Interviewer: The target is ribosomal RNA large subunit methyltransferase E from Borreliaceae.

Target sequence: MNDEYSQKAKREGYLARSVYKLIEINEKFSLFSYGNVLDIGASPGSFSQYAYKKLKRGILVAVDINDIGLRHVDNFYFVKGDIFSDDTVFKINTLGPYSLVISDAAPRTTGNRLVDTSNSFNLSMRIIDLSLEVLIKKGNLLVKVFQGGDEIQIFKKFEKYFKFVKKIRPKAVRKNSFEIYFLGKSFGK

Starting nanobody: QVQLVESGGGVVQPGRSLRLSCAASGFTDDIYLMGWYRQAPGKQRELVASIAIITGTPNYADSVKGRFTISRDNSKNTMYLQMNSLKPEDTAVYYCATQTYVTDIGRGVVHWGQGTQVTVSS

Structure prediction before any mutation:
Amino acid sequence: MNDEYSQKAKREGYLARSVYKLIEINEKFSLFSYGNVLDIGASPGSFSQYAYKKLKRGILVAVDINDIGLRHVDNFYFVKGDIFSDDTVFKINTLGPYSLVISDAAPRTTGNRLVDTSNSFNLSMRIIDLSLEVLIKKGNLLVKVFQGGDEIQIFKKFEKYFKFVKKIRPKAVRKNSFEIYFLGKSFGK
Amino acid sequence: QVQLVESGGGVVQPGRSLRLSCAASGFTDDIYLMGWYRQAPGKQRELVASIAIITGTPNYADSVKGRFTISRDNSKNTMYLQMNSLKPEDTAVYYCATQTYVTDIGRGVVHWGQGTQVTVSS
């Protein structure tokens, strides 16, 4: 039995255990309000599964390079694309704006610490920059960040644009993981 | 009444410059994004450049990076597109657009200008 959260995910119909990180954070901080939700790096789809259940008069847009394990349903849109691509950004903007952006995205590891740290930072910064373009005033942002020193610049960007900022390590995070989540509430102060 | 008034279009030779202007007025909802789109005959409307209102951060289509610059007058809802090193493939109708958020329905609304023609021909 490798993991209680993985077994719970299977029993509850979630595509991955990572969903319990989002559930815990939402229960504590109330992320969802009226409006559209964007899930960046959505594959396989566990954050999207939960977010769809929490929609309040809006649509859910999921974006990933890889296919998502979710069926097409009303008020759900999947954008298969790379967030570094203009075409993908245009599609996201056309469906926007968003009251909440969530992301559990991580780059593939190469096994080289310097390369992996740089890739993680570049991805996190791109997700944040795109989010700041498409969020409504008073919107919320939740982004996975890997601890490694570079997260200080990310945290300062959150402090600049959000009224409330939190660093969160949910209980569902594996013990040896360096991941945390940055929460920004109330964009544009 | 919401108004977007474009100006600055025209006919120019390749390699020359034009500056487009868009004056926005009459908005009651918060504008969160302003931009320039273009449409060549028989083609889909495409993003050229945008600017996020809260951050001031611009975004550019790959085809115009390094040649076009979007900017905004801080004292007005006026947006500019400086178009340098123009090429025949830049020939299109250029539309100013603003995106607002309508709280009552929880979604964005896009407002378009009437468009201004830019023709780049030798």
């Amino acid at each position: 039995m490798n993991d209680e959260y993985s077994q719970k995910a299977k029993r509850e119909g979630y595509l991955a255990r990572s969903v319990y990180k989002l559930i815990e954070i939402n229960e504590k901080f109330s992320l969802f309000s009226y409006g559209n939700v964007l899930d960046i790096g959505a594959s396989p789809g566990s954050f999207s599964q939960y977010a769809y259940k929490k929609l309040k008069r809006g649509i859910l847009v999921a974006v990933d390079i890889n296919d998502i394990g979710l069926r097409h349903v009303d008020n759900f849109y999947f954008v298969k694309g790379d967030i570094f691509s203009d075409d993908t950004v245009f599609k996201i903007n056309t469906l926007g704006p968003y009251s909440l952006v969530i992301s559990d995205a991580a780059p593939r590891t190469t096994g080289n610490r310097l390369v992996d740290t740089s890739n993680s930072f570049n991805l996190s910064m791109r997700i944040i920059d795109l989010s700041l373009e498409v969020l409504i005033k008073k919107g919320n942002l939740l982004v996975k960040v890997f601890q490694g020193g570079d997260e200080i610049q990310i945290f300062k960007k959150f402090e600049k644009y959000f009224k409330f900022v939190k660093k969160i390590r949910p209980k569902a995070v594996r013990k040896n993981s360096f991941e945390i989540y940055f929460l920004g509430k109330s964009f544009g102060k | 009444q919401v108004q977007l008034v474009e100006s600055g279009g025209g006919v120019v030779q390749p390699g020359r410059s034009l500056r487009l202007s868009c004056a926005a007025s009459g908005f009651t909802d918060d504008i969160y994004l302003m931009g320039w789109y273009r449409q060549a005959p028989g083609k889909q409307r495409e993003l050229v450049a945008s600017i996020a209102i809260i951050t001031g951060t611009p975004n550019y289509a790959d085809s115009v990076k390094g040649r076009f610059t979007i900017s905004r007058d801080n004292s007005k809802n006026t947006m500019y597109l400086q178009m340098n090193s123009l090429k025949p493939e830049d020939t299109a109708v250029y539309y100013c657009a603003t995106q607002t958020y309508v709280t009552d329905i929880g979604r964005g609304v896009v407002h378009w200008g009437q468009g201004t023609q830019v023709t780049v021909s030798s």

Designer: All structures and binding effects here are predicted, not measured, and may be mistaken.

Interviewer: Numbering each chain sequentially, what happens with aspartate in place of Tyr32, in the binder's CDR1?

Designer: Predicted affinity falls. Tyr32 rests against the target's Pro97, whereas the aspartate variant cannot be placed reliably. Aromatic rings pair well with proline, and a small charged group is probably a poor substitute. Tyrosine stays.

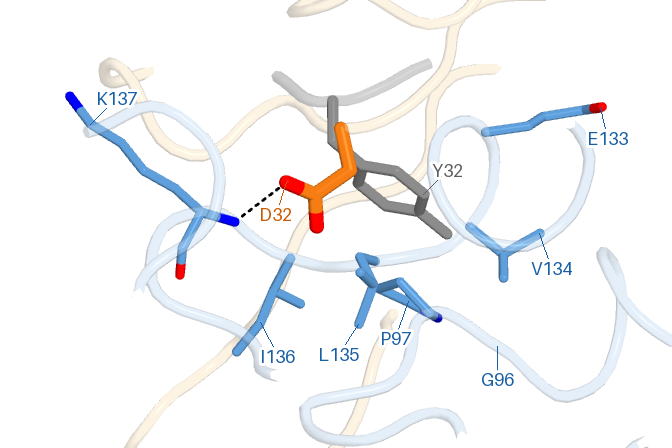
Aspartate (orange) in place of Tyr32 (gray), with target residues in blue, including Pro97, Glu133 and Ile136. Each close-up shows one of several predicted models, with close polar atoms joined by dashes; the text counts only contacts that most of the models share.

Interviewer: What about serine in place of Gly106, in CDR3?

Designer: The modelled interaction gets stronger, making this the best design so far. Glycine only grazes the target's Gly35 and Asn36, while serine also brushes Tyr34 and Arg57. Elsewhere, binder Leu33 settles against target Asn93. The added reach may help, though serine's contacts are all light.

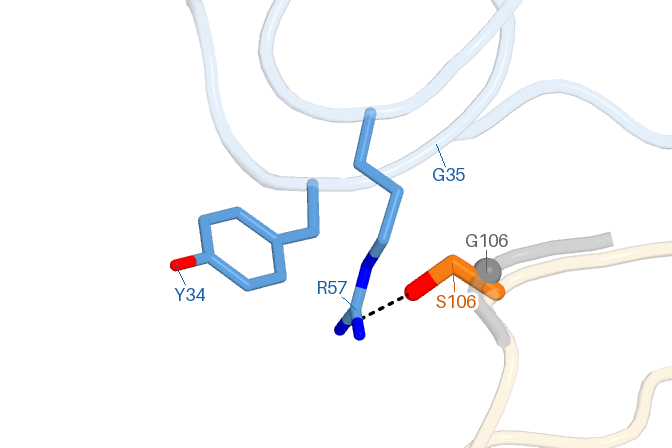
Serine in place of Gly106, with target Tyr34, Gly35 and Arg57.

Interviewer: And alanine in place of Tyr101, also in CDR3?

Designer: Predicted affinity falls, so Tyr101 is kept. Its ring lies against the target's Pro97 and Ile136, which alanine scarcely reaches. A methyl group seems too small to cover these nonpolar side chains.

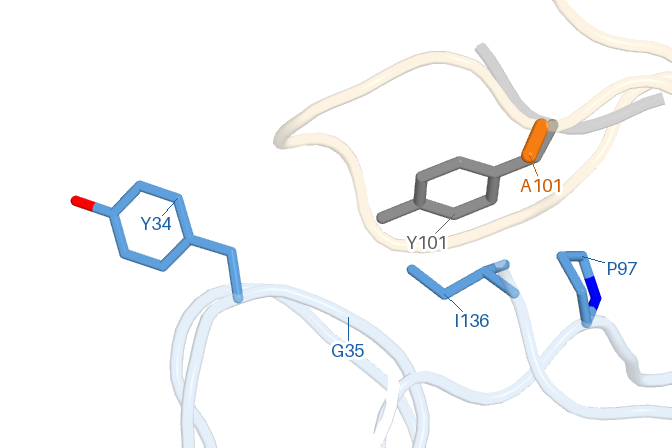
Alanine in place of Tyr101, with target residues including Pro97 and Ile136.

Interviewer: How does leucine in place of the binder's new Ser106 fare?

Designer: Predicted affinity rises, and leucine is carried forward. Where serine skimmed the target's loops, leucine presses against Tyr34 and Arg57. Its hydrocarbon plausibly suits the tyrosine ring and the nonpolar stem of arginine. The gain comes even though binder Leu33 loses its contact with target Asn93.

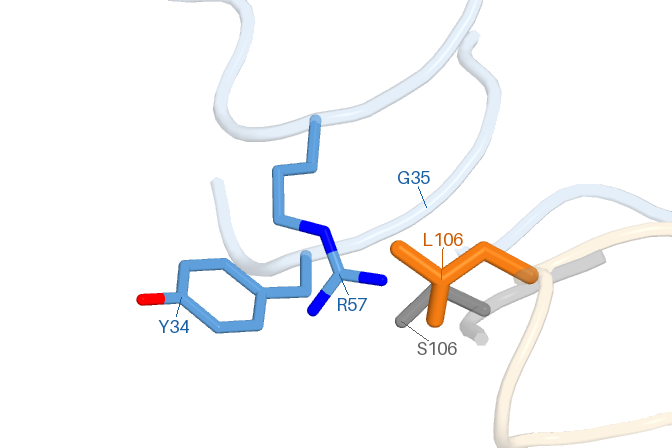
Leucine in place of Ser106, with target Tyr34, Gly35 and Arg57.

Interviewer: In CDR2, what does isoleucine in place of Thr57 do?

Designer: Predicted affinity is essentially unchanged. Threonine has no consistent partner on the target, and isoleucine makes only glancing contact with Asp129, Leu132 and Tyr161. That is apparently too little to matter, and Thr57 remains.

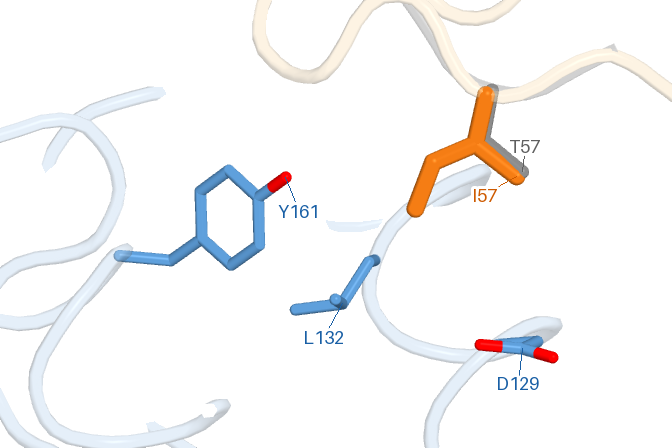
Isoleucine in place of Thr57, with target Asp129, Leu132 and Tyr161.

Interviewer: Suppose CDR3 has glutamate in place of Arg107?

Designer: The modelled interaction gets weaker, and the change is dropped. Arginine brushes the target's Gly96 and Pro97, and glutamate only Pro97. Reversing the charge could matter, but such faint contacts don't explain the result.

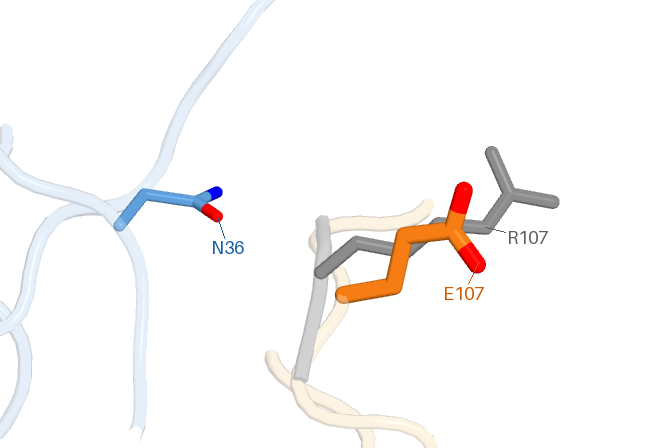
Glutamate in place of Arg107, with target Asn36.

Interviewer: And asparagine in place of that same Arg107?

Designer: Predicted affinity falls sharply against the best design so far. Arginine's light contacts give way to an uncertain structure, so the cause is unclear. Since asparagine is neutral, an added negative charge cannot account for both losses. Arginine's length or positive charge may contribute, and it stays.

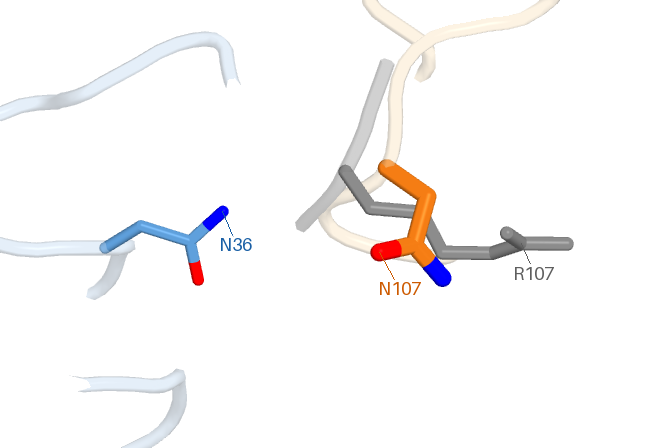
Asparagine in place of Arg107, with target Asn36.

Interviewer: What comes of isoleucine in place of Leu33, in CDR1?

Designer: This variant has a weaker modelled interaction, so leucine is retained. Both side chains sit against Glu133 on a target helix, and the contacts don't separate them. Isoleucine branches closer to the backbone and might fit less comfortably.

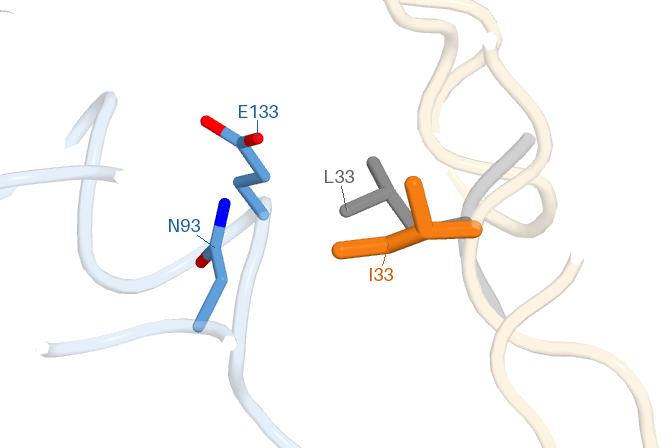
Isoleucine in place of Leu33, with target Asn93 and Glu133.

Interviewer: How about tryptophan in place of Leu33?

Designer: Predicted affinity falls. Leucine's contact with target Glu133 disappears, and tryptophan merely grazes Asn93. Other binder residues shift too: Tyr32 gains contact with target Leu135 and Ile136, Gln99 hydrogen-bonds to the backbone of target Asn93, and Ile54 loses target Gly188. The bulky ring seems to rearrange the interface at a net cost, so Leu33 stays.

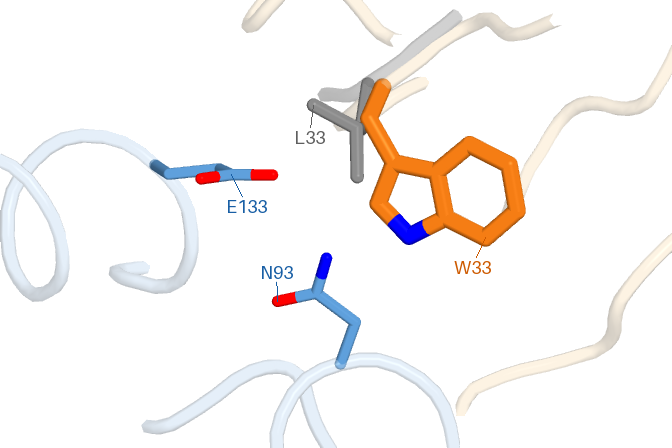
Tryptophan in place of Leu33, with target Asn93 and Glu133.

Interviewer: What is the effect of glutamine in place of Thr55, in CDR2?

Designer: The modelled interaction weakens. Threonine nestles against the target's Leu132, Tyr161 and Phe187, while glutamine keeps Leu132 and Tyr161 but loses Phe187. This largely nonpolar patch probably suits compact threonine, with its methyl group, better than a long polar amide. Thr55 is kept.

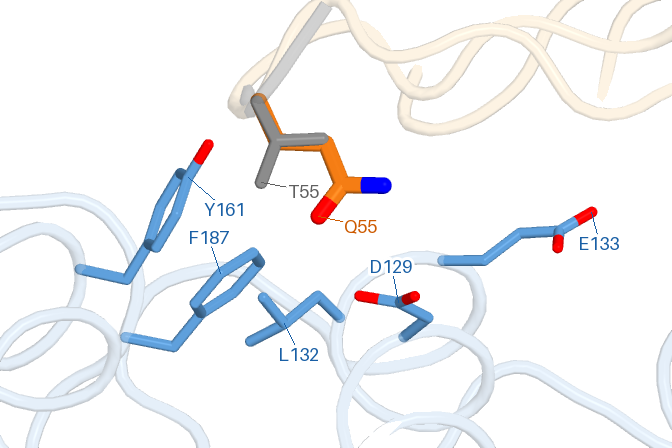
Glutamine in place of Thr55, with target residues including Leu132, Tyr161 and Phe187.

Interviewer: Now that the binder carries Leu106, what does aspartate in place of Tyr32 do?

Designer: Predicted affinity falls steeply. Once more, the ring that lay against target Pro97 is gone and the variant has no dependable placement. Tyrosine is favored over aspartate in both backgrounds, and it remains.

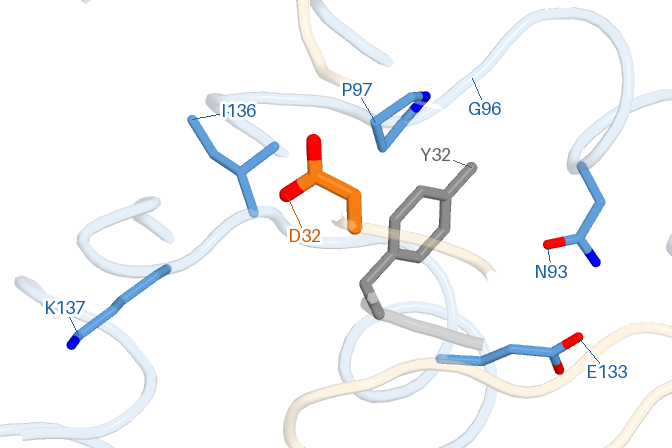
Aspartate in place of Tyr32, with target residues including Asn93, Pro97 and Glu133.

Interviewer: And valine in place of the neighboring Leu33?

Designer: The modelled interaction gets weaker. Valine is shorter and hardly reaches target Glu133, where leucine makes full contact. With isoleucine and tryptophan also behind, this position appears to need leucine's particular size and shape, so it is left as it is.

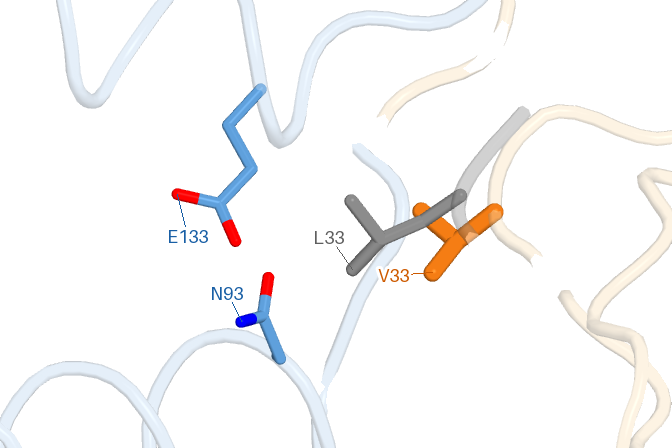
Valine in place of Leu33, with target Asn93 and Glu133.

Interviewer: What happens with threonine in place of Ile54, in CDR2?

Designer: Predicted affinity falls, and isoleucine stays. It spans the target's Lys137, Phe187 and Gly188, whereas threonine holds only Phe187. The smaller, more polar side chain likely covers less of these loops, and renewed contact between binder Leu33 and target Asn93 doesn't make up the difference.

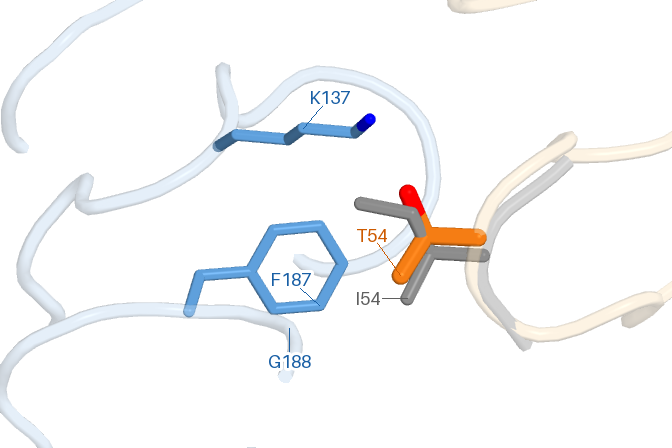
Threonine in place of Ile54, with target Lys137, Phe187 and Gly188.

Interviewer: What about serine in place of Gly108, in CDR3?

Designer: That weakens the modelled interaction. The glycine's backbone hydrogen-bonds to the backbone of target Gly96. Serine loses that bond and only skims Gly96 and Pro97. Having no side chain may let glycine approach closely or adopt the shape the bond needs, and it is retained.

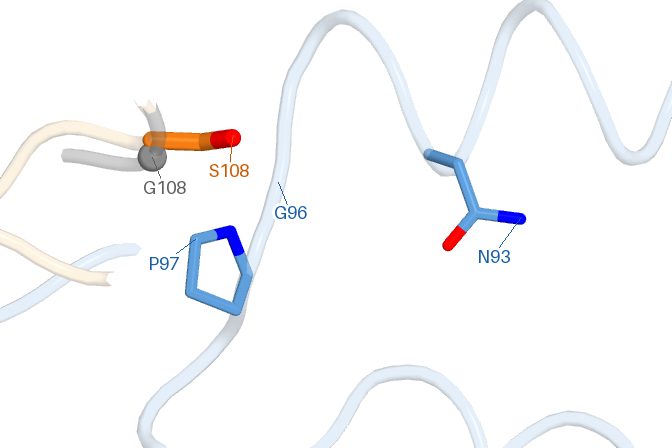
Serine in place of Gly108, with target Asn93, Gly96 and Pro97.

Interviewer: And arginine in place of Gln99, in the same loop?

Designer: Predicted affinity rises by a wide margin, and the change is kept. Glutamine only brushes target Asn93, while arginine lies against it and hydrogen-bonds to its backbone. Arginine's long stem and hydrogen-donating tip plausibly allow both at once. The binder's framework Leu47 also gains contact with target Asp86, which may contribute.

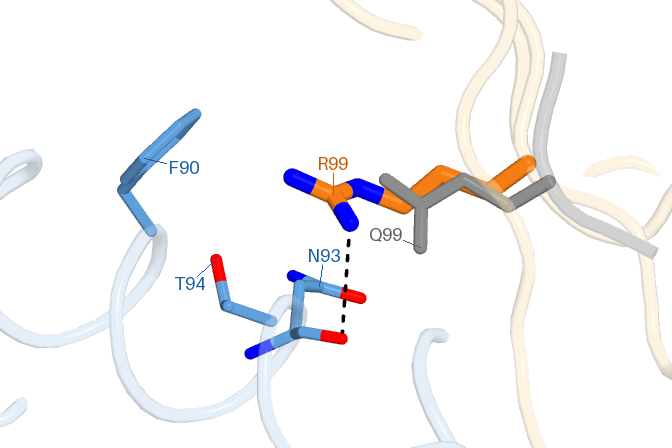
Arginine in place of Gln99, with target Phe90, Asn93 and Thr94.

Interviewer: Which design is best overall?

Designer: The one with arginine in place of Gln99 and leucine in place of Gly106. Its modelled interaction is far stronger than the starting nanobody's, and its interface is predicted with confidence.

Final sequence: QVQLVESGGGVVQPGRSLRLSCAASGFTDDIYLMGWYRQAPGKQRELVASIAIITGTPNYADSVKGRFTISRDNSKNTMYLQMNSLKPEDTAVYYCATRTYVTDILRGVVHWGQGTQVTVSS

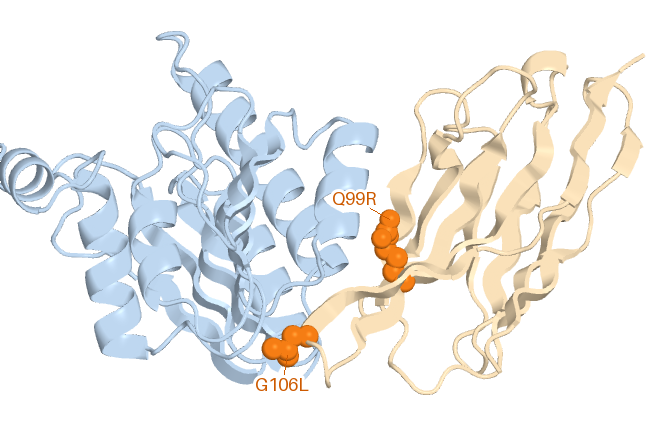
The whole final complex, with the target pale blue, the binder pale orange and the changed side chains, Arg99 and Leu106, as orange spheres.

Interviewer: So what does this target want from a binder?

Designer: In CDR3, the predictions favor side chains that reach surface otherwise only grazed: arginine at 99 for the target's Asn93, and nonpolar leucine at 106 for its Arg57. They favor aromatic rings at binder positions 32 and 101 around target Pro97, and glycine at 108 for the backbone bond to target Gly96.

They also favor closely fitted side chains along the target's Leu132, Glu133, Tyr161 and Phe187, supplied by the binder's Leu33, Ile54 and Thr55. Framework Tyr37 and Leu47 meet target Phe90 and Asp86, though no variant tests them.

The changes to avoid, by these predictions, are trading either CDR tyrosine for a small residue, reshaping Leu33, making 54 smaller and more polar, putting a long amide at 55, and adding a side chain at 108. Arg107 is also best kept, despite its faint contacts.